Substitutions in an antibody Fv modelled against the RecR Toprim domain

The starting design was an antibody Fv that had no well-defined position on its target, the Toprim domain of recombination protein RecR from Levilactobacillus brevis. All structures and outcomes described here were computed, and none was checked by experiment.

Target sequence: THVLVVEQPKDIMVMEKMKEYHGLYHVLHGVMSPIEGKGPEDLNIASLINRLQQNPNIKEVIIATNATPEGEATAMYLSRLIKPAGIKVTRLAHGLS

Starting design: VH: EVQLLESGGGLVQPGGSLRLSCAASGFTFNDYLMSWVRQAPGKGLEWVSAIGVNSGNTYYADSVKGRFTISRDNSKNTLYLQMNSLRAEDTAVYYCARALFAIIKYFDLWGRGTLVTVSS VL: QSVLTQPPSVSAAPGQKVTISCSGSSSNDIDEFLSWYQQLPGTAPKLLIYDISWRKSGIPDRFSGSKSGTSATLGITGLQTGDEADYYCGTGDYRGNAVVFGGGTKLTVL

Predicted starting complex, target first:
């Protein structure tokens, strides 16, 4: 089972219109942004980690944050946090926008 | 309001046993990895043990493996540490701690601690 | 098994800056998940900094964290008498199975 991680709820609609992904979604509600004062604890990261821990059948997390400096930094942070748990982490090459 | 409260500390002789409890309130206990960290008088912090959200994953420092057992009761929002075969070097304040991201890397909430003294 | 080395004590006057180092035994011992804790006298530890440099919510920006090579550093500017405390670094192992703390640094504000 897969979880696709997106920045905003609207990103789910974009992905659903493509009809190529049929797994679960997780919405971060933002990205890490030093300028806006948003750090990792301001995002829905704790809930993602809890979800992964409570659902051991989830074997892959696909990170679909936008291809911006903030989106890439967020993807790198999540990868570093999740990979040690033995879960496959994949970065979507171009994000959703 | 968000807090951890340890209990069960006391004086015990070497070779004895003691069970510590940590009552959690103000947050969804079931969602968090929980840990015990101890501090001998006048000394630094030493991680002791941790237990995952799904109960099956327990972790122990080498110094306590085989002697201490961590457990949790999610229906009572309570973390436990069963300490057997106690030694003088186990004398410490024992802190209950909550992991920031539900993994054992950072502890963002700590209790006030409970003192365990192992002495003849 | 990593060993994290901190100086036993540091001191500075109010209003000054101080740094507290945390060093591994080799260049690969400090990972990206290193954290800093403050323990005021007679109290439990409090998380200040996680992931090398991210401040926990509510921590003033006078506290900062950084990493260079084999060392992580906690910086405190504008020292106040209330900053007098013990400071610990901590890091998880790369598999997430354990935590190692440094030996602690006593900060005295003169």
């Amino acid at each position: 089972t897969h979880v696709l991680v997106v920045e905003q709820p609207k990103d789910i609609m974009v992905m659903e219109k493509m009809k190529e992904y049929h797994g679960l979604y997780h919405v971060l509600h933002g990205v890490m942004s030093p300028i806006e004062g948003k750090g990792p604890e301001d995002l829905n990261i704790a809930s993602l980690i809890n979800r992964l821990q409570q659902n051991p059948n989830i074997k892959e997390v696909i990170i679909a944050t936008n291809a911006t400096p903030e989106g890439e930094a967020t993807a790198m942070y999540l990868s570093r946090l999740i990979k040690p748990a033995g879960i496959k982490v994949t970065r979507l090459a171009h994000g959703l926008s | 309001e968000v807090q951890l409260l340890e209990s069960g500390g006391g004086l015990v002789q070497p070779g004895g046993s003691l069970r510590l409890s940590c009552a959690a309130s103000g947050f969804t206990f079931n969602d968090y990895l929980m840990s015990w960290v101890r501090q001998a008088p006048g000394k630094g912090l030493e991680w002791v043990s941790a237990i995952g959200v799904n109960s099956g994953n327990t972790y122990y420092a080498d110094s306590v493996k085989g002697r201490f057992t961590i457990s949790r009761d999610n229906s009572k929002n309570t973390l436990y540490l069963q300490m057997n075969s106690l030694r003088a070097e186990d004398t410490a304040v024992y802190y209950c701690a909550r992991a920031l991201f539900a993994i054992i890397k950072y502890f963002d909430l700590w209790g006030r601690g409970t003192l365990v003294t192992v002495s003849s | 098994q990593s060993v994290l080395t901190q100086p036993p004590s540091v001191s500075a006057a109010p209003g000054q800056k101080v740094t507290i180092s945390c060093s591994g035994s080799s260049s690969n011992d400090i990972d990206e998940f290193l954290s800093w804790y403050q323990q005021l006298p007679g109290t439990a530890p409090k998380l200040l900094i996680y992931d090398i440099s991210w401040r926990k919510s509510g921590i003033p920006d006078r506290f900062s964290g950084s990493k260079s090579g084999t060392s992580a550093t906690l910086g405190i500017t504008g020292l106040q008498t209330g900053d007098e405390a013990d400071y610990y670094c901590g890091t998880g192992d790369y598999r997430g199975n354990a935590v190692v703390f440094g030996g602690g640094t006593k900060l005295t504000v003169l």

HC and LC denote the binder's heavy and light chains, and residues are numbered sequentially along each chain. Each new design was built from, and compared with, the best one so far, called the working design.

HC F101D, HC I103Y and LC F33L together lowered computed binding. They put a charge and a polar aromatic into CDR-H3 and removed a ring from CDR-L1. The Fv had no reliable placement before or after, so contacts could not explain the decline. The starting design remained the working design.

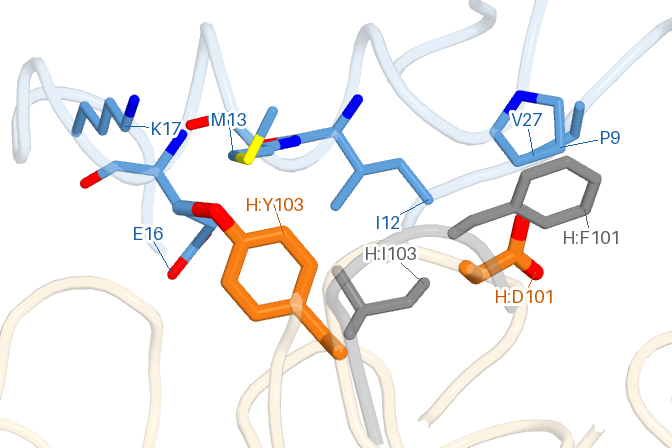
HC I103Y and F101D near target P9, I12, M13, E16, K17 and V27, with the old binder laid onto the new pose; old side chains are gray, new ones orange and target residues blue. Dashes in these pictures mark polar contacts in a single prediction; the text counts only contacts that most of the models share.

With HC I104M and LC S57N, computed binding went up. The Fv now had a defined position, in which LC N57 in CDR-L2 lay against target E41 and hydrogen-bonded to both E41 and D42. An amide reaches farther than a serine hydroxyl and can donate to carboxylates, which may have helped. HC M104 made no consistent target contact, though an indirect effect was possible. Both were carried forward.

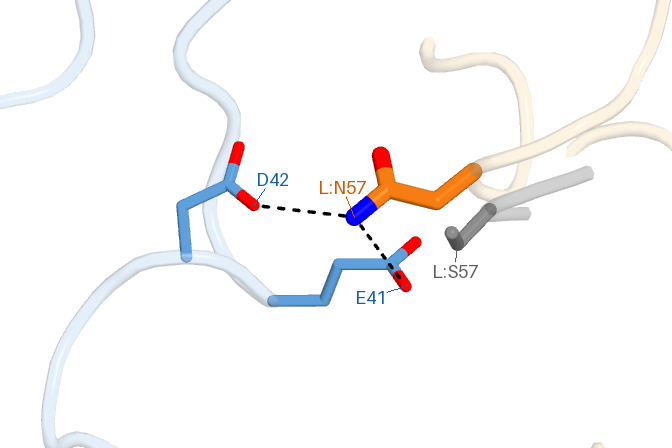
LC S57N with target E41 and D42.

Combining HC N54V with the reversion LC N57S was expected to reduce affinity. Serine replaced the amide that had bonded to target E41 and D42, and the placement became uncertain again. HC N54 in CDR-H2 had only grazed target Q53. This was consistent with a role for LC N57, although the valine could have contributed. Neither was kept.

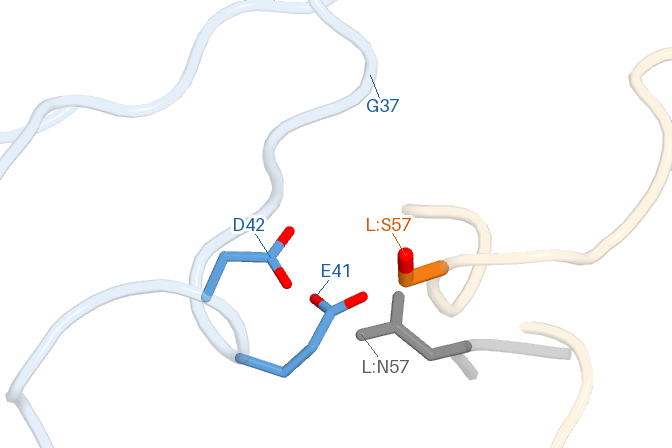
LC N57S with target G37, E41 and D42.

HC D31T, A99L and L100P sent computed binding sharply down. HC D31 in CDR-H1 had hydrogen-bonded to target N50, while HC A99 and L100 had no persistent target contacts. The variant could not be placed reliably. Losing the aspartate or reshaping the base of CDR-H3 might have been responsible, and the set was dropped.

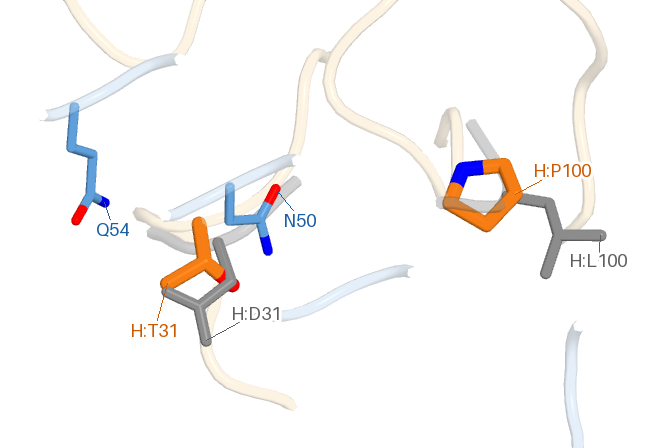
HC D31T and L100P with target N50 and Q54.

HC G52N, F101W and Y106R left computed binding essentially unchanged. HC F101 had rested against target P40, E41 and I45, and the larger tryptophan covered P40, I45, A46, Y77 and L81. HC R106 hydrogen-bonded to target Y77, which the tyrosine had only brushed, and HC N52 came just within reach of target Q53. However, HC V53 lost contact with target Q54. Gains and losses may have cancelled, and the working design stayed as it was.

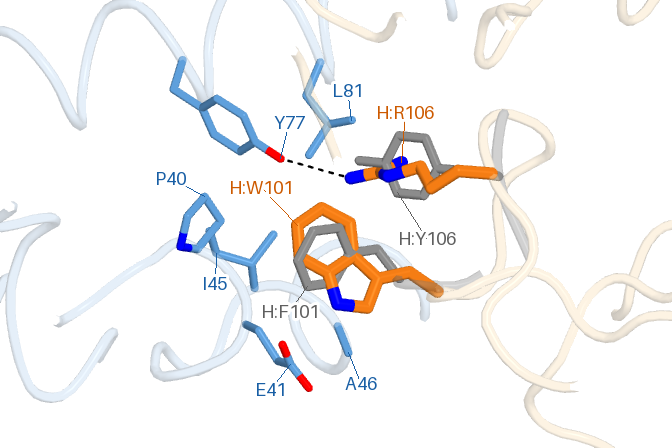
HC F101W and Y106R with target P40, E41, I45, A46, Y77 and L81.

A design with HC V53F, LC R55N and LC N57R was expected to reduce affinity greatly. HC V53 had sat against target Q53 and Q54, LC R55 had been marginally near target E41, and LC N57 had bonded to E41 and D42. No dependable pose remained. Arginine might seem suited to that acidic pair, but its length, or the bulk of the new phenylalanine, may not have fitted. All three were discarded.

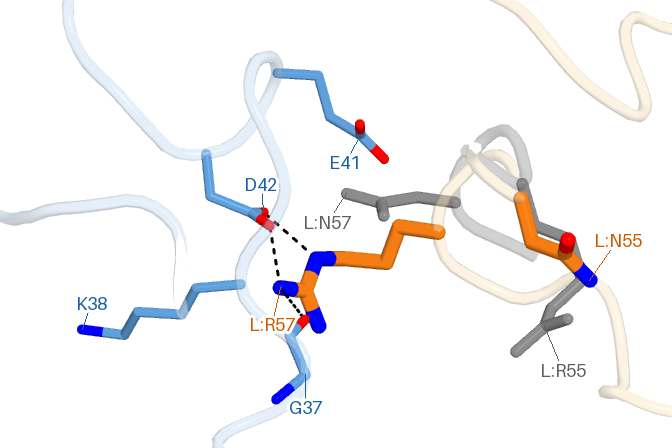
LC N57R and R55N with target G37, K38, E41 and D42.

Computed binding fell steeply with HC F101W, HC A102V and LC F33D. The backbone of HC A102 had hydrogen-bonded to target Q53, and LC F33 had leaned on target R80 and L81. The Fv lost its defined position. Since tryptophan had already been accommodated at HC 101, likelier causes were crowding by the branched valine or a charge beside target L81. The set was not kept.

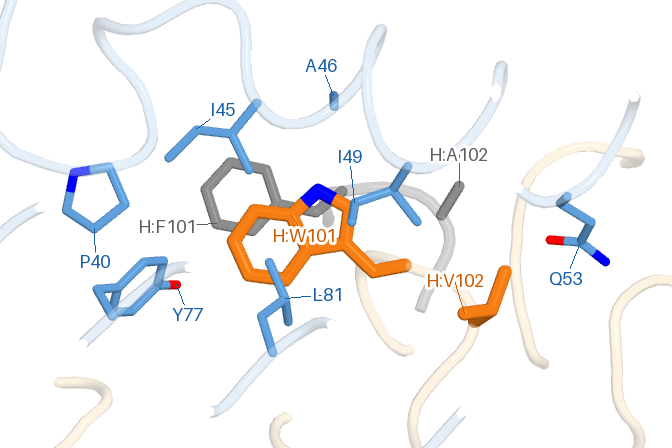
HC F101W and A102V with target P40, I45, A46, I49, Q53, Y77 and L81.

HC I103A, LC W54Y and LC N57F also produced a large drop in computed binding. HC I103 had contacted target I49 and L81, and LC W54 had lain across target M32, G39 and P40. Both replacements offered less nonpolar surface, while phenylalanine lacked the hydrogen-bonding amide of LC N57. With the placement now uncertain, these effects could not be separated, and the working design stood.

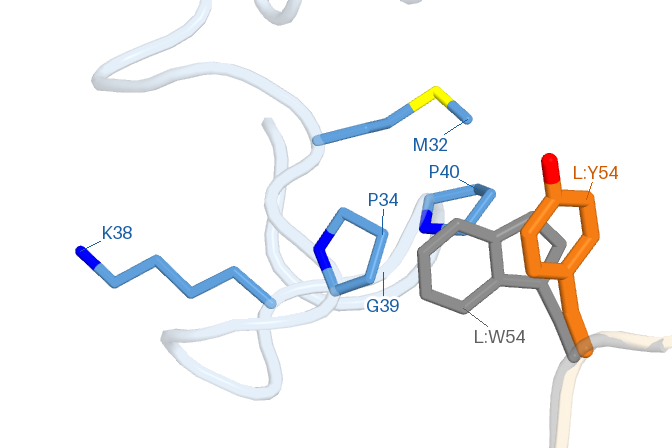
LC W54Y, laid onto the earlier design's pose, with target M32, P34, K38, G39 and P40.

HC V53I, L100P and Y106R were expected to enhance affinity greatly. HC R106 formed a salt bridge with target E41, in place of the tyrosine's faint contact with Y77. HC I53 lay against target Q54, where valine had touched both Q53 and Q54, and HC P100 just reached E41. Nearby, HC F101 shifted from target E41 toward L81, HC D31 now bonded to target N50 through its backbone, and LC K56 lost its packing against E41. HC D108 came close to E41, a potentially repulsive pairing.

The new salt bridge was a plausible source of the gain, but arginine and proline had each appeared earlier in designs that did not improve. The proline may have shaped CDR-H3 so that the arginine could reach E41. All three entered the working design.

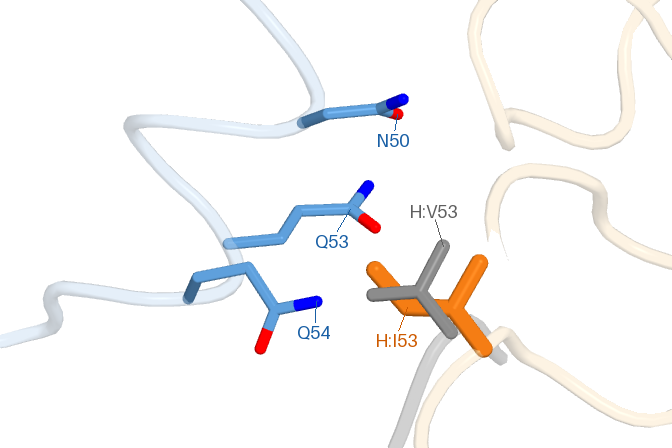
HC V53I with target N50, Q53 and Q54.

Computed binding went down with HC D31S, LC K56R and LC Y94L. Each new residue kept its predecessor's contact: the backbone bond from HC 31 to target N50, the salt bridge from LC 56 to target E41, and the packing of LC 94 in CDR-L3 against target P84. The contacts therefore did not explain the decline. None was adopted.

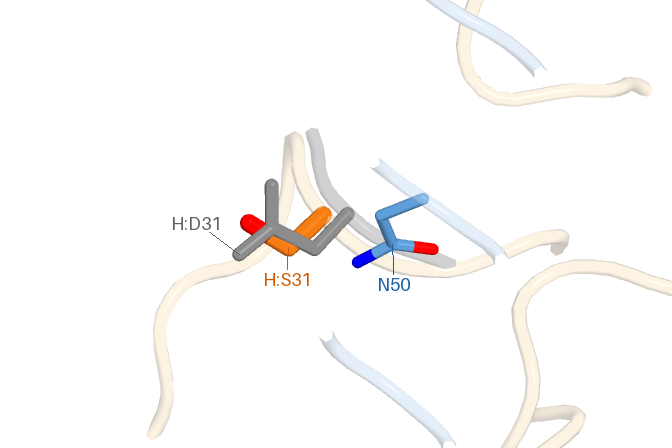
HC D31S with target N50.

HC F101L, LC Y50S and LC Y94S were expected to reduce affinity substantially. HC F101 had covered target I45, A46, Y77 and L81. LC Y50, a framework residue, had rested on target P40 and E41 and hydrogen-bonded to the E41 backbone, and LC Y94 had met target P84. Removing three rings probably left too little complementary surface, and no reliable pose survived. The design was set aside.

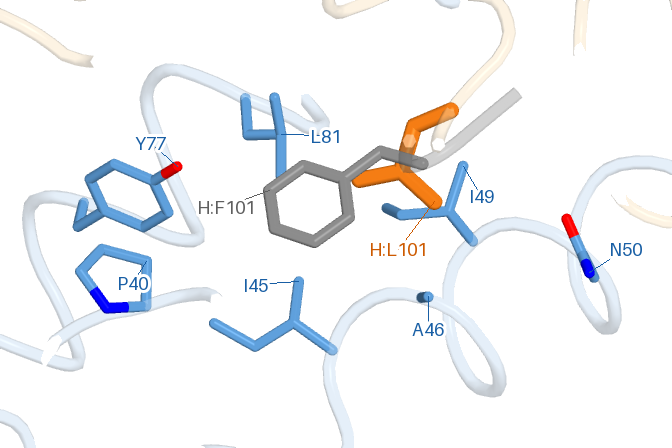
HC F101L, laid onto the earlier design's pose, with target P40, I45, A46, I49, N50, Y77 and L81.

For HC G52N, HC F101W and LC K56R, computed binding went up. HC W101 retained the phenylalanine's contacts and added target P40, suggesting that the larger ring filled this mostly nonpolar patch better. LC R56 preserved the salt bridge to target E41. HC N52 only skimmed target Q53, but HC N54 gained a hydrogen bond to the Q53 backbone. Each substitution had appeared before without a net gain, so the benefit seemed to depend on context. This became the working design.

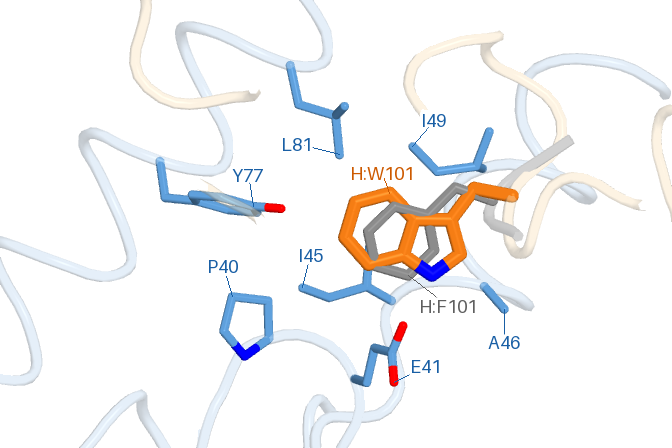
HC F101W with target P40, E41, I45, A46, I49, Y77 and L81.

Introducing HC D31G, HC R106D and LC R56Q drove computed binding far down. Both arginines had formed salt bridges with target E41. One became neutral and the other acidic, which probably turned attraction into repulsion. Glycine may also have loosened the backbone that bonded to target N50. The pose became uncertain, and the changes were discarded.

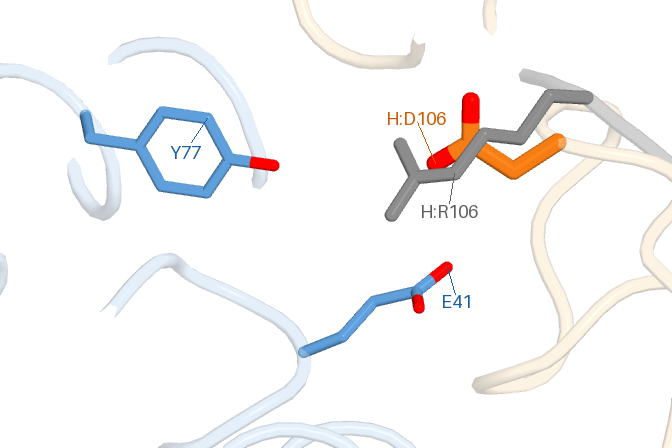
HC R106D, laid onto the earlier design's pose, with target E41 and Y77.

LC F33I with LC Y94N was expected to weaken affinity markedly. LC F33 had spread over target Y77, R80 and L81, and LC Y94 had contacted target P84. The variant had no dependable placement. Flat rings may suit this helical surface better than branched or small polar side chains, although neither position was changed alone. Both aromatics were retained.

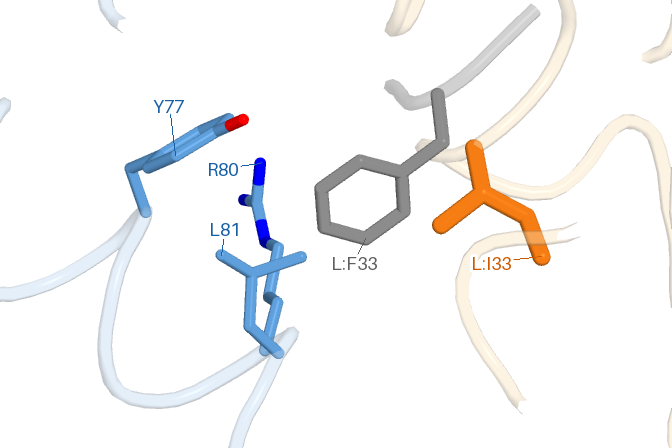
LC F33I with target Y77, R80 and L81.

A large fall in computed binding followed HC D31T, HC N54Q and LC N57I. HC T31 and Q54 made only glancing contact with target N50 and Q53, respectively, where their predecessors had formed hydrogen bonds. Glutamine keeps the amide, but its extra length may have misplaced it. LC N57 by then only brushed target D42, as did isoleucine, so the lost HC bonds were the likelier explanation. The working design was unchanged.

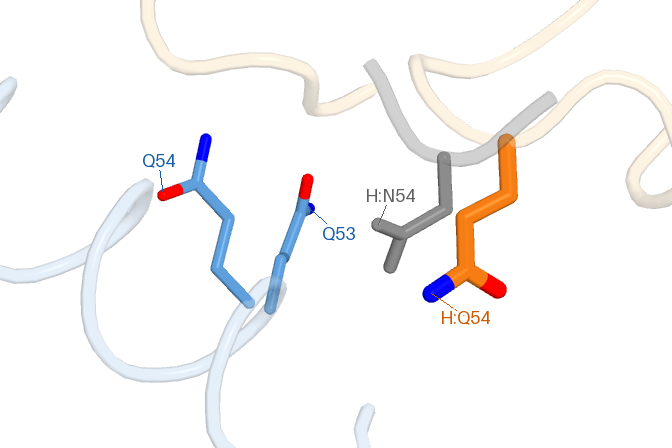
HC N54Q with target Q53 and Q54.

HC I53N and the reversion LC R56K lowered computed binding considerably. HC I53 had nestled against target N50, Q53 and Q54, whereas asparagine scarcely reached N50 and Q54, and HC N54 lost its bond to the Q53 backbone. Lysine kept the salt bridge to target E41 and had served in an earlier working design, so the isoleucine was probably the greater loss. Even among polar residues, a nonpolar side chain can fit against their methylene groups. Neither substitution was kept.

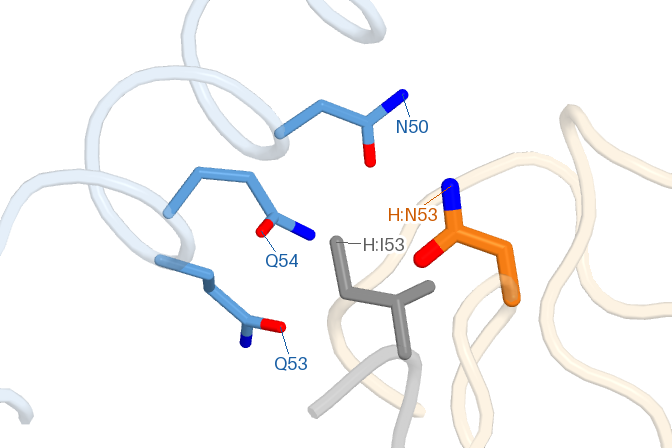
HC I53N with target N50, Q53 and Q54.

The best design overall carried HC G52N, V53I, L100P, F101W, I104M and Y106R, with LC K56R and S57N. It had a confidently modelled interface and was expected to bind far better than the starting design.

Final design: VH: EVQLLESGGGLVQPGGSLRLSCAASGFTFNDYLMSWVRQAPGKGLEWVSAININSGNTYYADSVKGRFTISRDNSKNTLYLQMNSLRAEDTAVYYCARAPWAIMKRFDLWGRGTLVTVSS VL: QSVLTQPPSVSAAPGQKVTISCSGSSSNDIDEFLSWYQQLPGTAPKLLIYDISWRRNGIPDRFSGSKSGTSATLGITGLQTGDEADYYCGTGDYRGNAVVFGGGTKLTVL

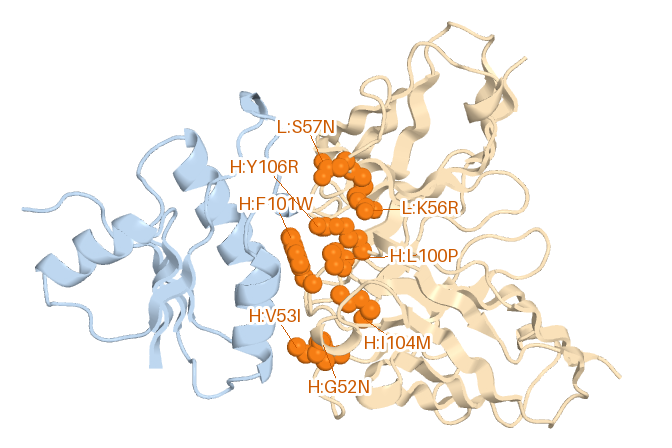
The whole final complex, with the target in pale blue, the binder in pale orange and side chains that differ from the start as orange spheres.

The predictions favored a large aromatic at HC 101 over target P40, I45, A46, Y77 and L81, with nonpolar HC I103 against target I49 and L81. LC aromatics extended this cover: F33 over target Y77, R80 and L81, Y50 over P40 and E41, W54 along the loop leading to P40, and Y94 at P84. Target E41 was best matched by positive charges at HC 106 and LC 56, while LC E32 paired with target R80 and LC D51 hydrogen-bonded to target Y77. Along target N50, Q53 and Q54, the models favored isoleucine at HC 53 and hydrogen bonds from HC N54 and the backbones of HC D31 and A102. LC N57 accompanied the first defined pose but later made little contact.

Because substitutions always came in groups, these preferences remained inferences. The predictions argued against shrinking the interface aromatics, adding negative charge near target E41, making HC 53 polar, or disturbing the hydrogen bonds to target N50 and Q53.